A binder for this DUF7344 domain-containing protein from Halobacteriales has to cover a chemically mixed surface: aromatic and aliphatic side chains on neighboring helices, with acidic and basic residues among them and a loop alongside. Burying the nonpolar groups is rewarding, but any polar group taken out of water along with them needs a new partner. All structures and binding effects described here are computed predictions, and none has been measured.

The target sequence is: MSGRTTGLAAWPSTADDADRLFAALGSASRREALAELGRRDDPAEVADLAASLAESTDRPDDADEVAVRLWHIDLPKLADLGLVTVDYGTRVAELTPDGRHAAAVTARHENGQ

The starting design, a 74-residue minibinder, is: SMFEELVEIFKELGGMSEEEAKSIVINAMKRFIVKVLKEAFGLGDEKEEKLEEAIDDMDDKDVIDFATKLAKNQ

The predicted pose of the binder on its target:
């Protein structure tokens, strides 16, 4: 531990942390969702997030399909890692401090492919 | 790349050196490859153990390439 308070206090040992992080962020679509949230200063409605992601991929996707995947798969996986919080009643997602750090890394590497 | 992104994320969130982060990500990729192939081919314990040995003997570049391709199907 580097002596700072972080969301990493909820992470298990190094091997288990690695496997959980890989399972969540091994998906290009989940990394893109994280980066899009990082481009925003405010919490994002899932529908708005999905619309932005549908436009930003190499091929146009159906925004409704992206929203379904975000709501049922991608955001829950990011939340399990402590990278986002999701408000069920408003359908709004927001980065945690750890999520903002990860999003900055992901955004930087999106252009370095 | 997925590998470079994950390495930097581990450095930032895990508070570790780049060398430590690279090693951890490579090993996670190896475990992921084994898990995917075991499930895809229904491997028993003996065949899984032989697979693990084969994957462990791959150089890092091939592990990264293979794991990245497999992850696109997640």

The binder's helix 1 sets Met2, Leu6, Ile9 and Phe10 against a nonpolar patch built around target Leu21, Phe22 and Leu25. On the same helix, Leu13 reaches target Trp11, while Glu5 and Glu8 pair with target arginines. The binder's helix 2 covers target Ala18, Asp19 and Phe22. Both chains have an arginine at position 31.

Trial 1 makes the change Leu6→Tyr, and the variant is expected to be a weaker binder. Leu6 rests against target Phe22 and Leu25, whereas the tyrosine variant cannot be placed reliably on the target. A larger ring with a hydroxyl probably fits this nonpolar spot poorly.

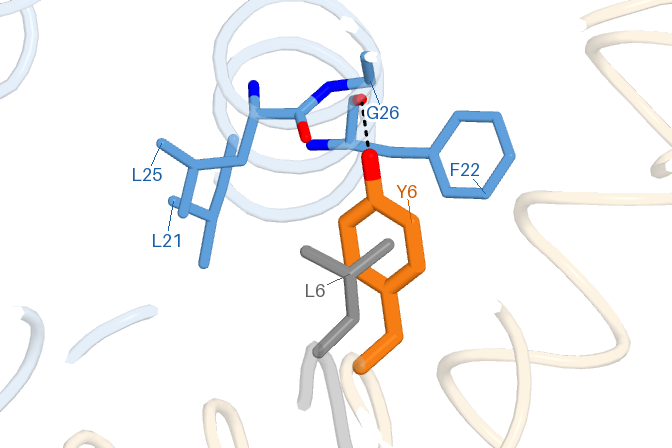
Leu6→Tyr is shown with target Leu21, Phe22 and Leu25, the old side chain in gray, the new one in orange and the target residues in blue. Each close-up shows one of several predicted models, with close polar atoms joined by dashes; some don't hold up in repeat predictions, and the text doesn't count them.

In trial 2, Glu8→Leu is computed to be about neutral. The glutamate touches target Val105, forms a salt bridge with Arg108 and hydrogen-bonds to His109; leucine simply lies against His109. Nonpolar contact may roughly repay the lost polar interactions, and the starting design stays.

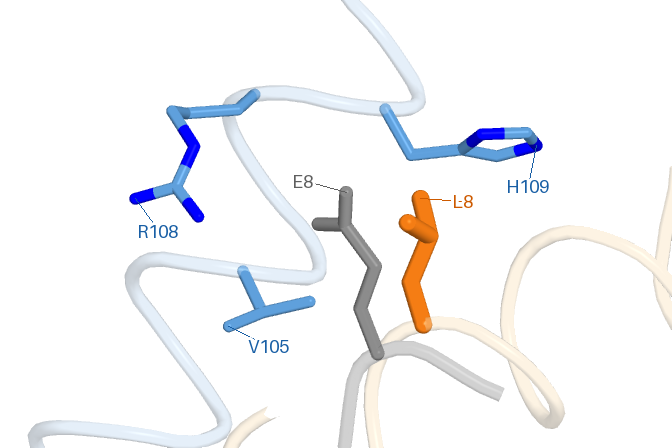
Glu8→Leu is shown beside target Val105, Arg108 and His109.

Trial 3 combines Glu5→Lys, Ala28→Leu and Arg31→Leu, a set computed to be unfavorable. Beforehand, binder Glu5 pairs with target Arg31, binder Ala28 sits on target Ala18, and binder Arg31 pairs with target Asp19. The variant has no dependable binding arrangement. Giving up the salt bridges and adding bulk near Ala18 could each do harm, but their effects cannot be separated.

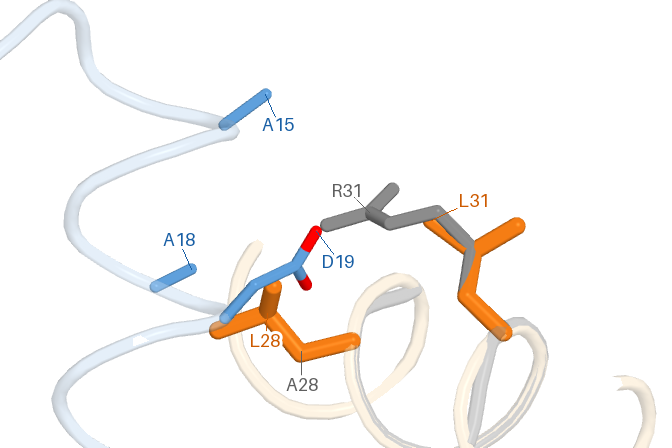
Ala28→Leu and Arg31→Leu are laid onto the earlier design's pose, near target Ala15, Ala18 and Asp19.

With Lys72→Arg, trial 4 is expected to leave binding essentially unchanged. Neither side chain at this helix 4 position makes a lasting contact with the target, and the charge is conserved. The change is not kept.

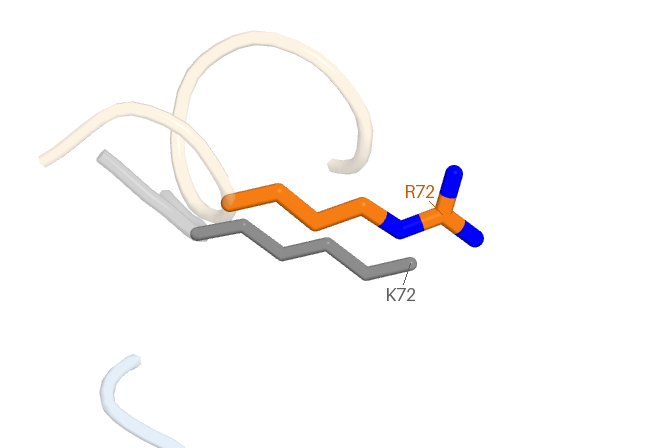
Lys72→Arg is shown with no target residue close enough to draw.

Trial 5 introduces Phe10→Asn and is expected to give a weaker binder. The phenyl ring lies against target Ala18 and Leu21, and with asparagine the model no longer settles on a clear complex. A short amide presumably covers these nonpolar side chains poorly and is costly to remove from water.

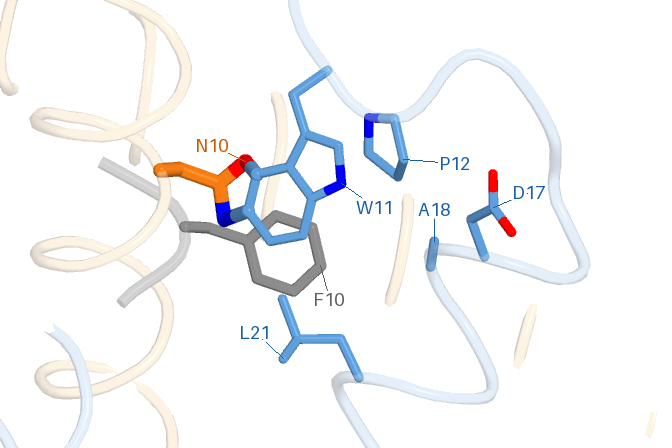
Phe10→Asn is shown among target Trp11, Pro12, Ala18 and Leu21.

The pair in trial 6, Glu5→Asp and Leu6→Thr, is computed to be unfavorable. The variant's placement is uncertain, so only the old contacts offer clues. Aspartate has less reach toward target Arg31, Thr106 and His109, while threonine offers less nonpolar surface to target Phe22 and Leu25. Both also favor helix less than the residues they replace, and either could be responsible.

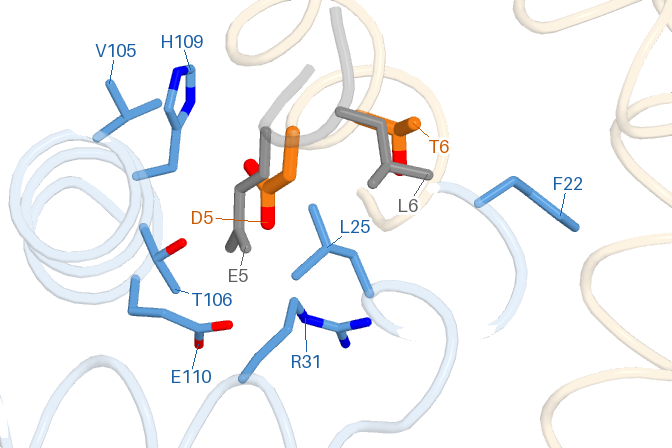
Glu5→Asp and Leu6→Thr are shown with target Phe22, Leu25, Arg31, Thr106 and His109.

Trial 7 pairs Glu5→Ile with Phe66→Leu, and the result is expected to be a stronger binder. Position 5 gives up its salt bridge with target Arg31, but isoleucine nestles against that residue and target Thr106, His109 and Glu110. Binder Leu13 also gains contact with target His101. Position 66, in helix 4, has no persistent target contact before or after. Packing by Ile5 is therefore the likelier explanation, although no variant isolates it. Both changes are carried forward.

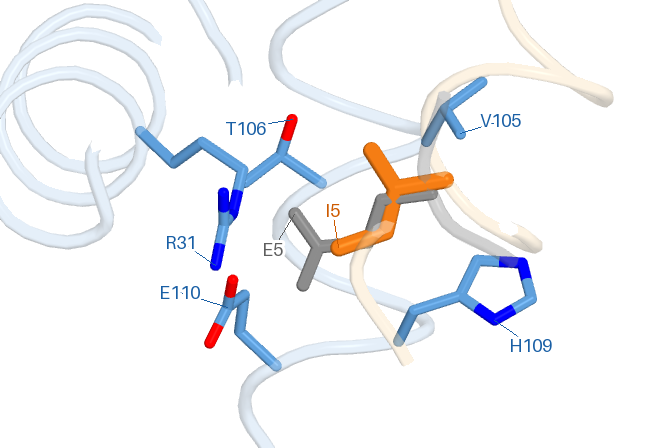
Glu5→Ile is shown with target Arg31, Thr106, His109 and Glu110.

In trial 8, Glu8→Gln is computed to be favorable. In the best design so far, Glu8 only touches target Val105 and no longer shows its original salt bridge. Glutamine lies against target His109 instead. A neutral amide may be easier to hold at the interface than an unpaired carboxylate, and Gln8 is kept.

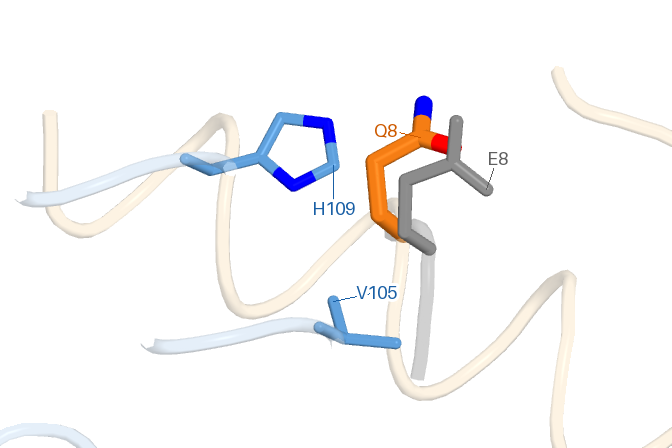
Glu8→Gln is shown next to target Val105 and His109.

Trial 9 changes helix 2 with Ile24→Met and Ala28→Arg, and the variant is expected to be a much weaker binder. Ile24 grazes target Ala18, while Met24 makes no consistent contact. Arg28 still meets Ala18, but the salt bridge from binder Arg31 to target Asp19 disappears. A bulky cation one turn from Arg31 may disturb that pairing, though neither change is tested alone.

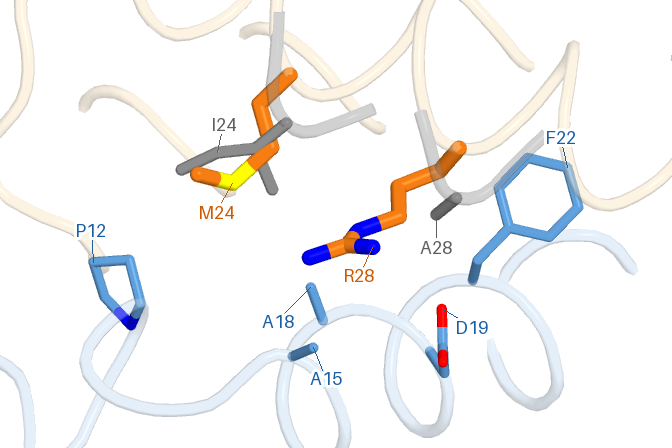
Ala28→Arg and Ile24→Met are shown near target Ala15, Ala18, Asp19 and Phe22.

Trial 10 applies Leu6→Tyr to the best design so far, where it is computed to be strongly unfavorable. As in trial 1, leucine's fit against target Phe22 and Leu25 gives way to an unresolved complex. The same direction of effect in both backgrounds suggests a local limit on size or polarity.

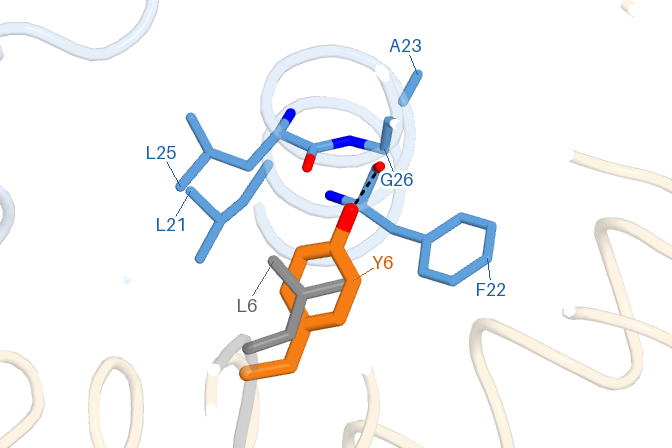
Leu6→Tyr is shown against target Leu21, Phe22, Leu25 and Gly26.

With Gly14→Glu and Ala28→Pro, the design in trial 11 is expected to be a much weaker binder. Gly14 lightly brushes target Trp11 and Ala28 rests on target Ala18; the variant yields no trustworthy contacts. Proline lacks the backbone NH needed within a helix and may distort helix 2, while glutamate may crowd the target's loop. The blame cannot be assigned to either alone.

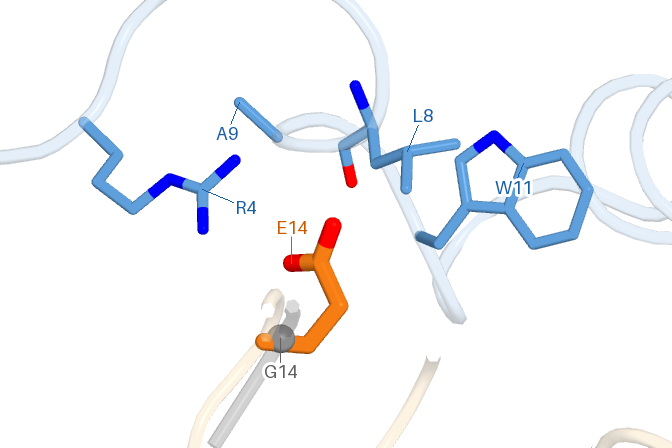
Gly14→Glu is shown near target Arg4, Leu8, Ala9 and Trp11.

Trial 12 brings together Phe10→Tyr, Glu12→Gln and Ile24→Val, and the combination is computed to be unfavorable. Tyr10 stays on target Ala18 and Leu21 and adds a hydrogen bond to the Ala18 backbone, but loses phenylalanine's contact with target Pro12. Glu12 hydrogen-bonds to target His101 and forms a salt bridge with Arg108, whereas Gln12 only skims His101. Position 24 remains marginal. The new hydrogen bond apparently does not offset the combined losses.

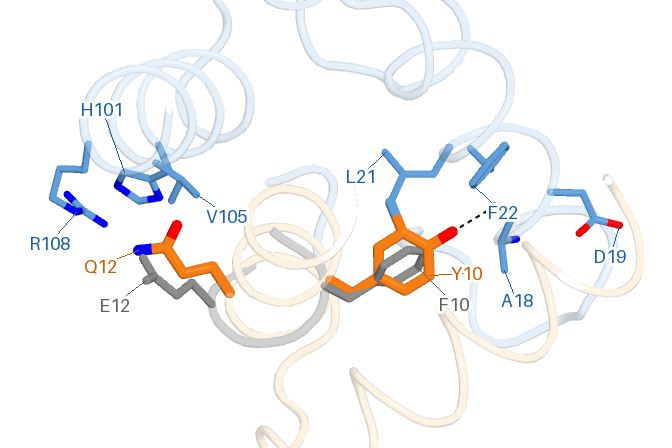
Phe10→Tyr and Glu12→Gln are shown with target Ala18, Leu21, His101 and Arg108.

Ile9→Ser, in trial 13, is expected to produce a much weaker binder. Ile9 spans target Leu21 on one helix and Ala102 and Val105 on another, and the serine variant finds no well-defined position on the target. A small hydroxyl side chain would probably leave a gap in the middle of the nonpolar interface.

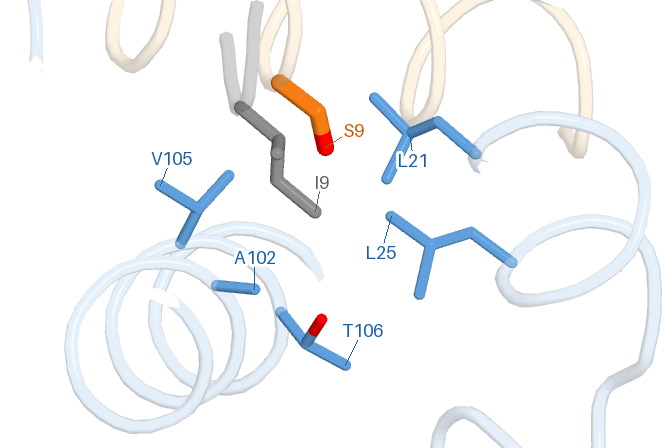
Ile9→Ser is shown among target Leu21, Leu25, Ala102 and Val105.

Trial 14 makes the change Met16→Lys in the loop after helix 1, and it is computed to be strongly favorable. Methionine has no stable contact there, while lysine lies against target Ser13. Binder Ile9 gains target Pro12 and binder Phe10 gains target Ser13, although Ile5 loses target Arg31. No salt bridge appears for the lysine, so the benefit may come from closer seating against the target's loop. Lys16 is carried forward.

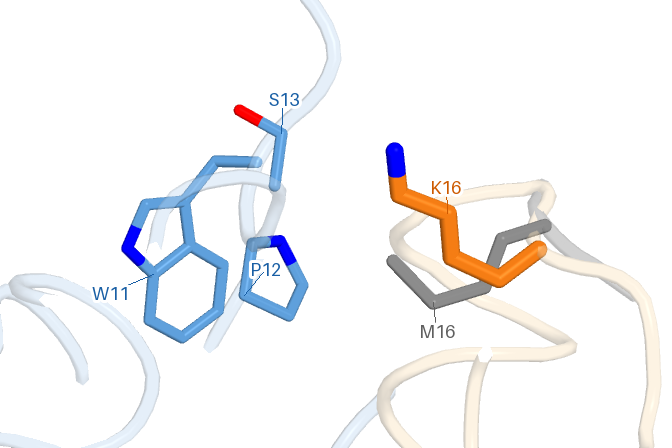
Met16→Lys is shown beside target Trp11, Pro12 and Ser13.

Trial 15 combines Met2→Ile, Leu13→Met and Ile24→Met, giving what is expected to be a stronger binder. Ile2 keeps target Phe22 and Gly26 and adds target Leu25 and Arg31. Met13 keeps target Trp11, Asp98 and His101 and extends to Ala102. Met24 settles on target Thr14, where isoleucine only grazed Ser13 and Ala18, and binder Lys16 gains a hydrogen bond to the Ser13 backbone. Fuller packing plausibly explains the gain, with no single change shown to be responsible, and all three are kept. Met24's presence here also points toward Arg28 as the problem in trial 9, though the backgrounds differ.

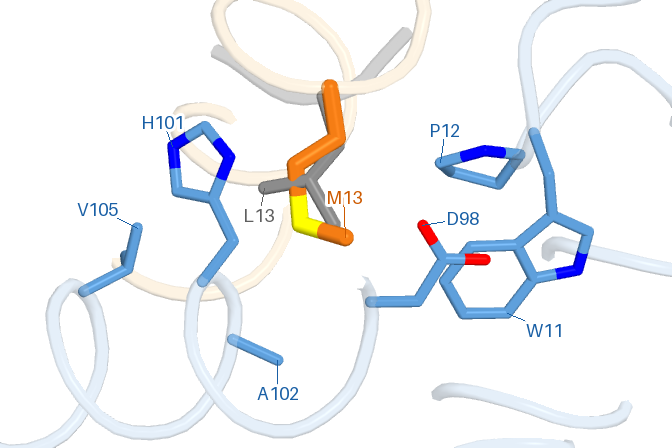
Leu13→Met is shown with target Trp11, Asp98, His101 and Ala102.

In trial 16, Gly14→Tyr with Arg31→Asp is computed to be strongly unfavorable. Binder Arg31 forms a salt bridge with target Asp19 and hydrogen-bonds to the backbone of target Ala15; aspartate loses both and puts a negative charge beside Asp19. Tyr14 finds no regular partner where glycine brushed the target's loop. Binder Ile9 and Phe10 also lose target Pro12, and Phe10 loses Ser13. Charge repulsion and poorer seating on the loop may both contribute.

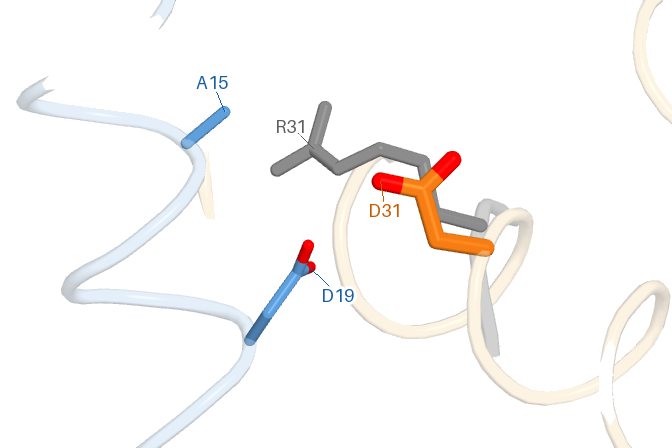
Binder Arg31→Asp is shown near target Ala15 and Asp19.

Trial 17 introduces Phe10→Leu, and the variant is expected to be a much weaker binder. Phenylalanine reaches target Pro12, Ser13, Ala18 and Leu21, while leucine retains only Pro12 and Leu21. Binder Ile2 also loses target Leu25, and Ile9 loses Pro12. Nonpolar character alone seems insufficient here: the broad ring probably helps join the contacts on the target's loop to those on its helix.

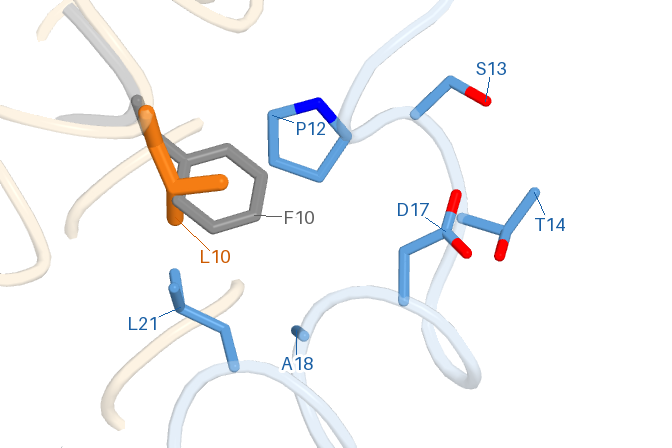
Phe10→Leu is shown among target Pro12, Ser13, Ala18 and Leu21.

The best design overall comes from trial 15 and is expected to be a much stronger binder than the start, with a confidently modelled interface. It carries Met2→Ile, Glu5→Ile, Glu8→Gln, Leu13→Met, Met16→Lys, Ile24→Met and Phe66→Leu.

Its sequence is: SIFEILVQIFKEMGGKSEEEAKSMVINAMKRFIVKVLKEAFGLGDEKEEKLEEAIDDMDDKDVIDLATKLAKNQ

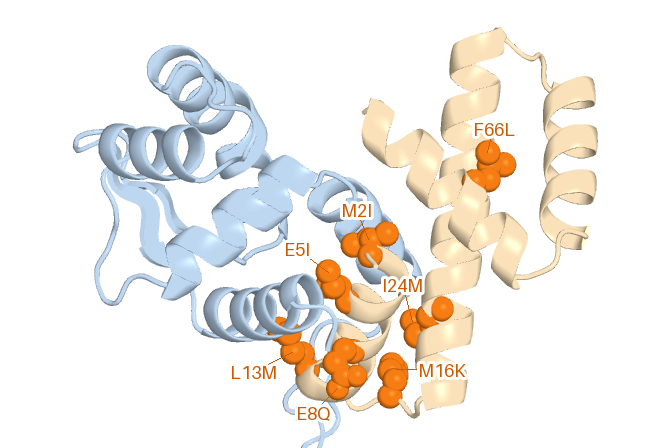
The final complex is shown with the target in pale blue, the binder in pale orange and the side chains that differ from the start as orange spheres.

The predictions favor a binder with a closely fitted nonpolar face on helix 1: leucine at 6 against target Phe22 and Leu25, isoleucine at 9 toward target Pro12 and Val105, and phenylalanine at 10 between the target's loop and Leu21. Around this center they favor neutral glutamine at 8 and especially lysine at 16, beside target Ser13. Isoleucines at 2 and 5 and methionines at 13 and 24 extend the packing, though their support comes only from combined changes. Binder Met29, Phe32, Ala67 and Ala71 surround target Phe22 and remain untested.

Combined changes also argue for keeping a small residue at 28, glycine at 14, binder Arg31 opposite target Asp19, and binder Glu12 opposite target His101 and Arg108. The predictions weigh most clearly against tyrosine at 6, small polar residues at 9 or 10, and leucine at 10. With less certainty, they weigh against bulk or proline at 28 and an acidic side chain facing target Asp19.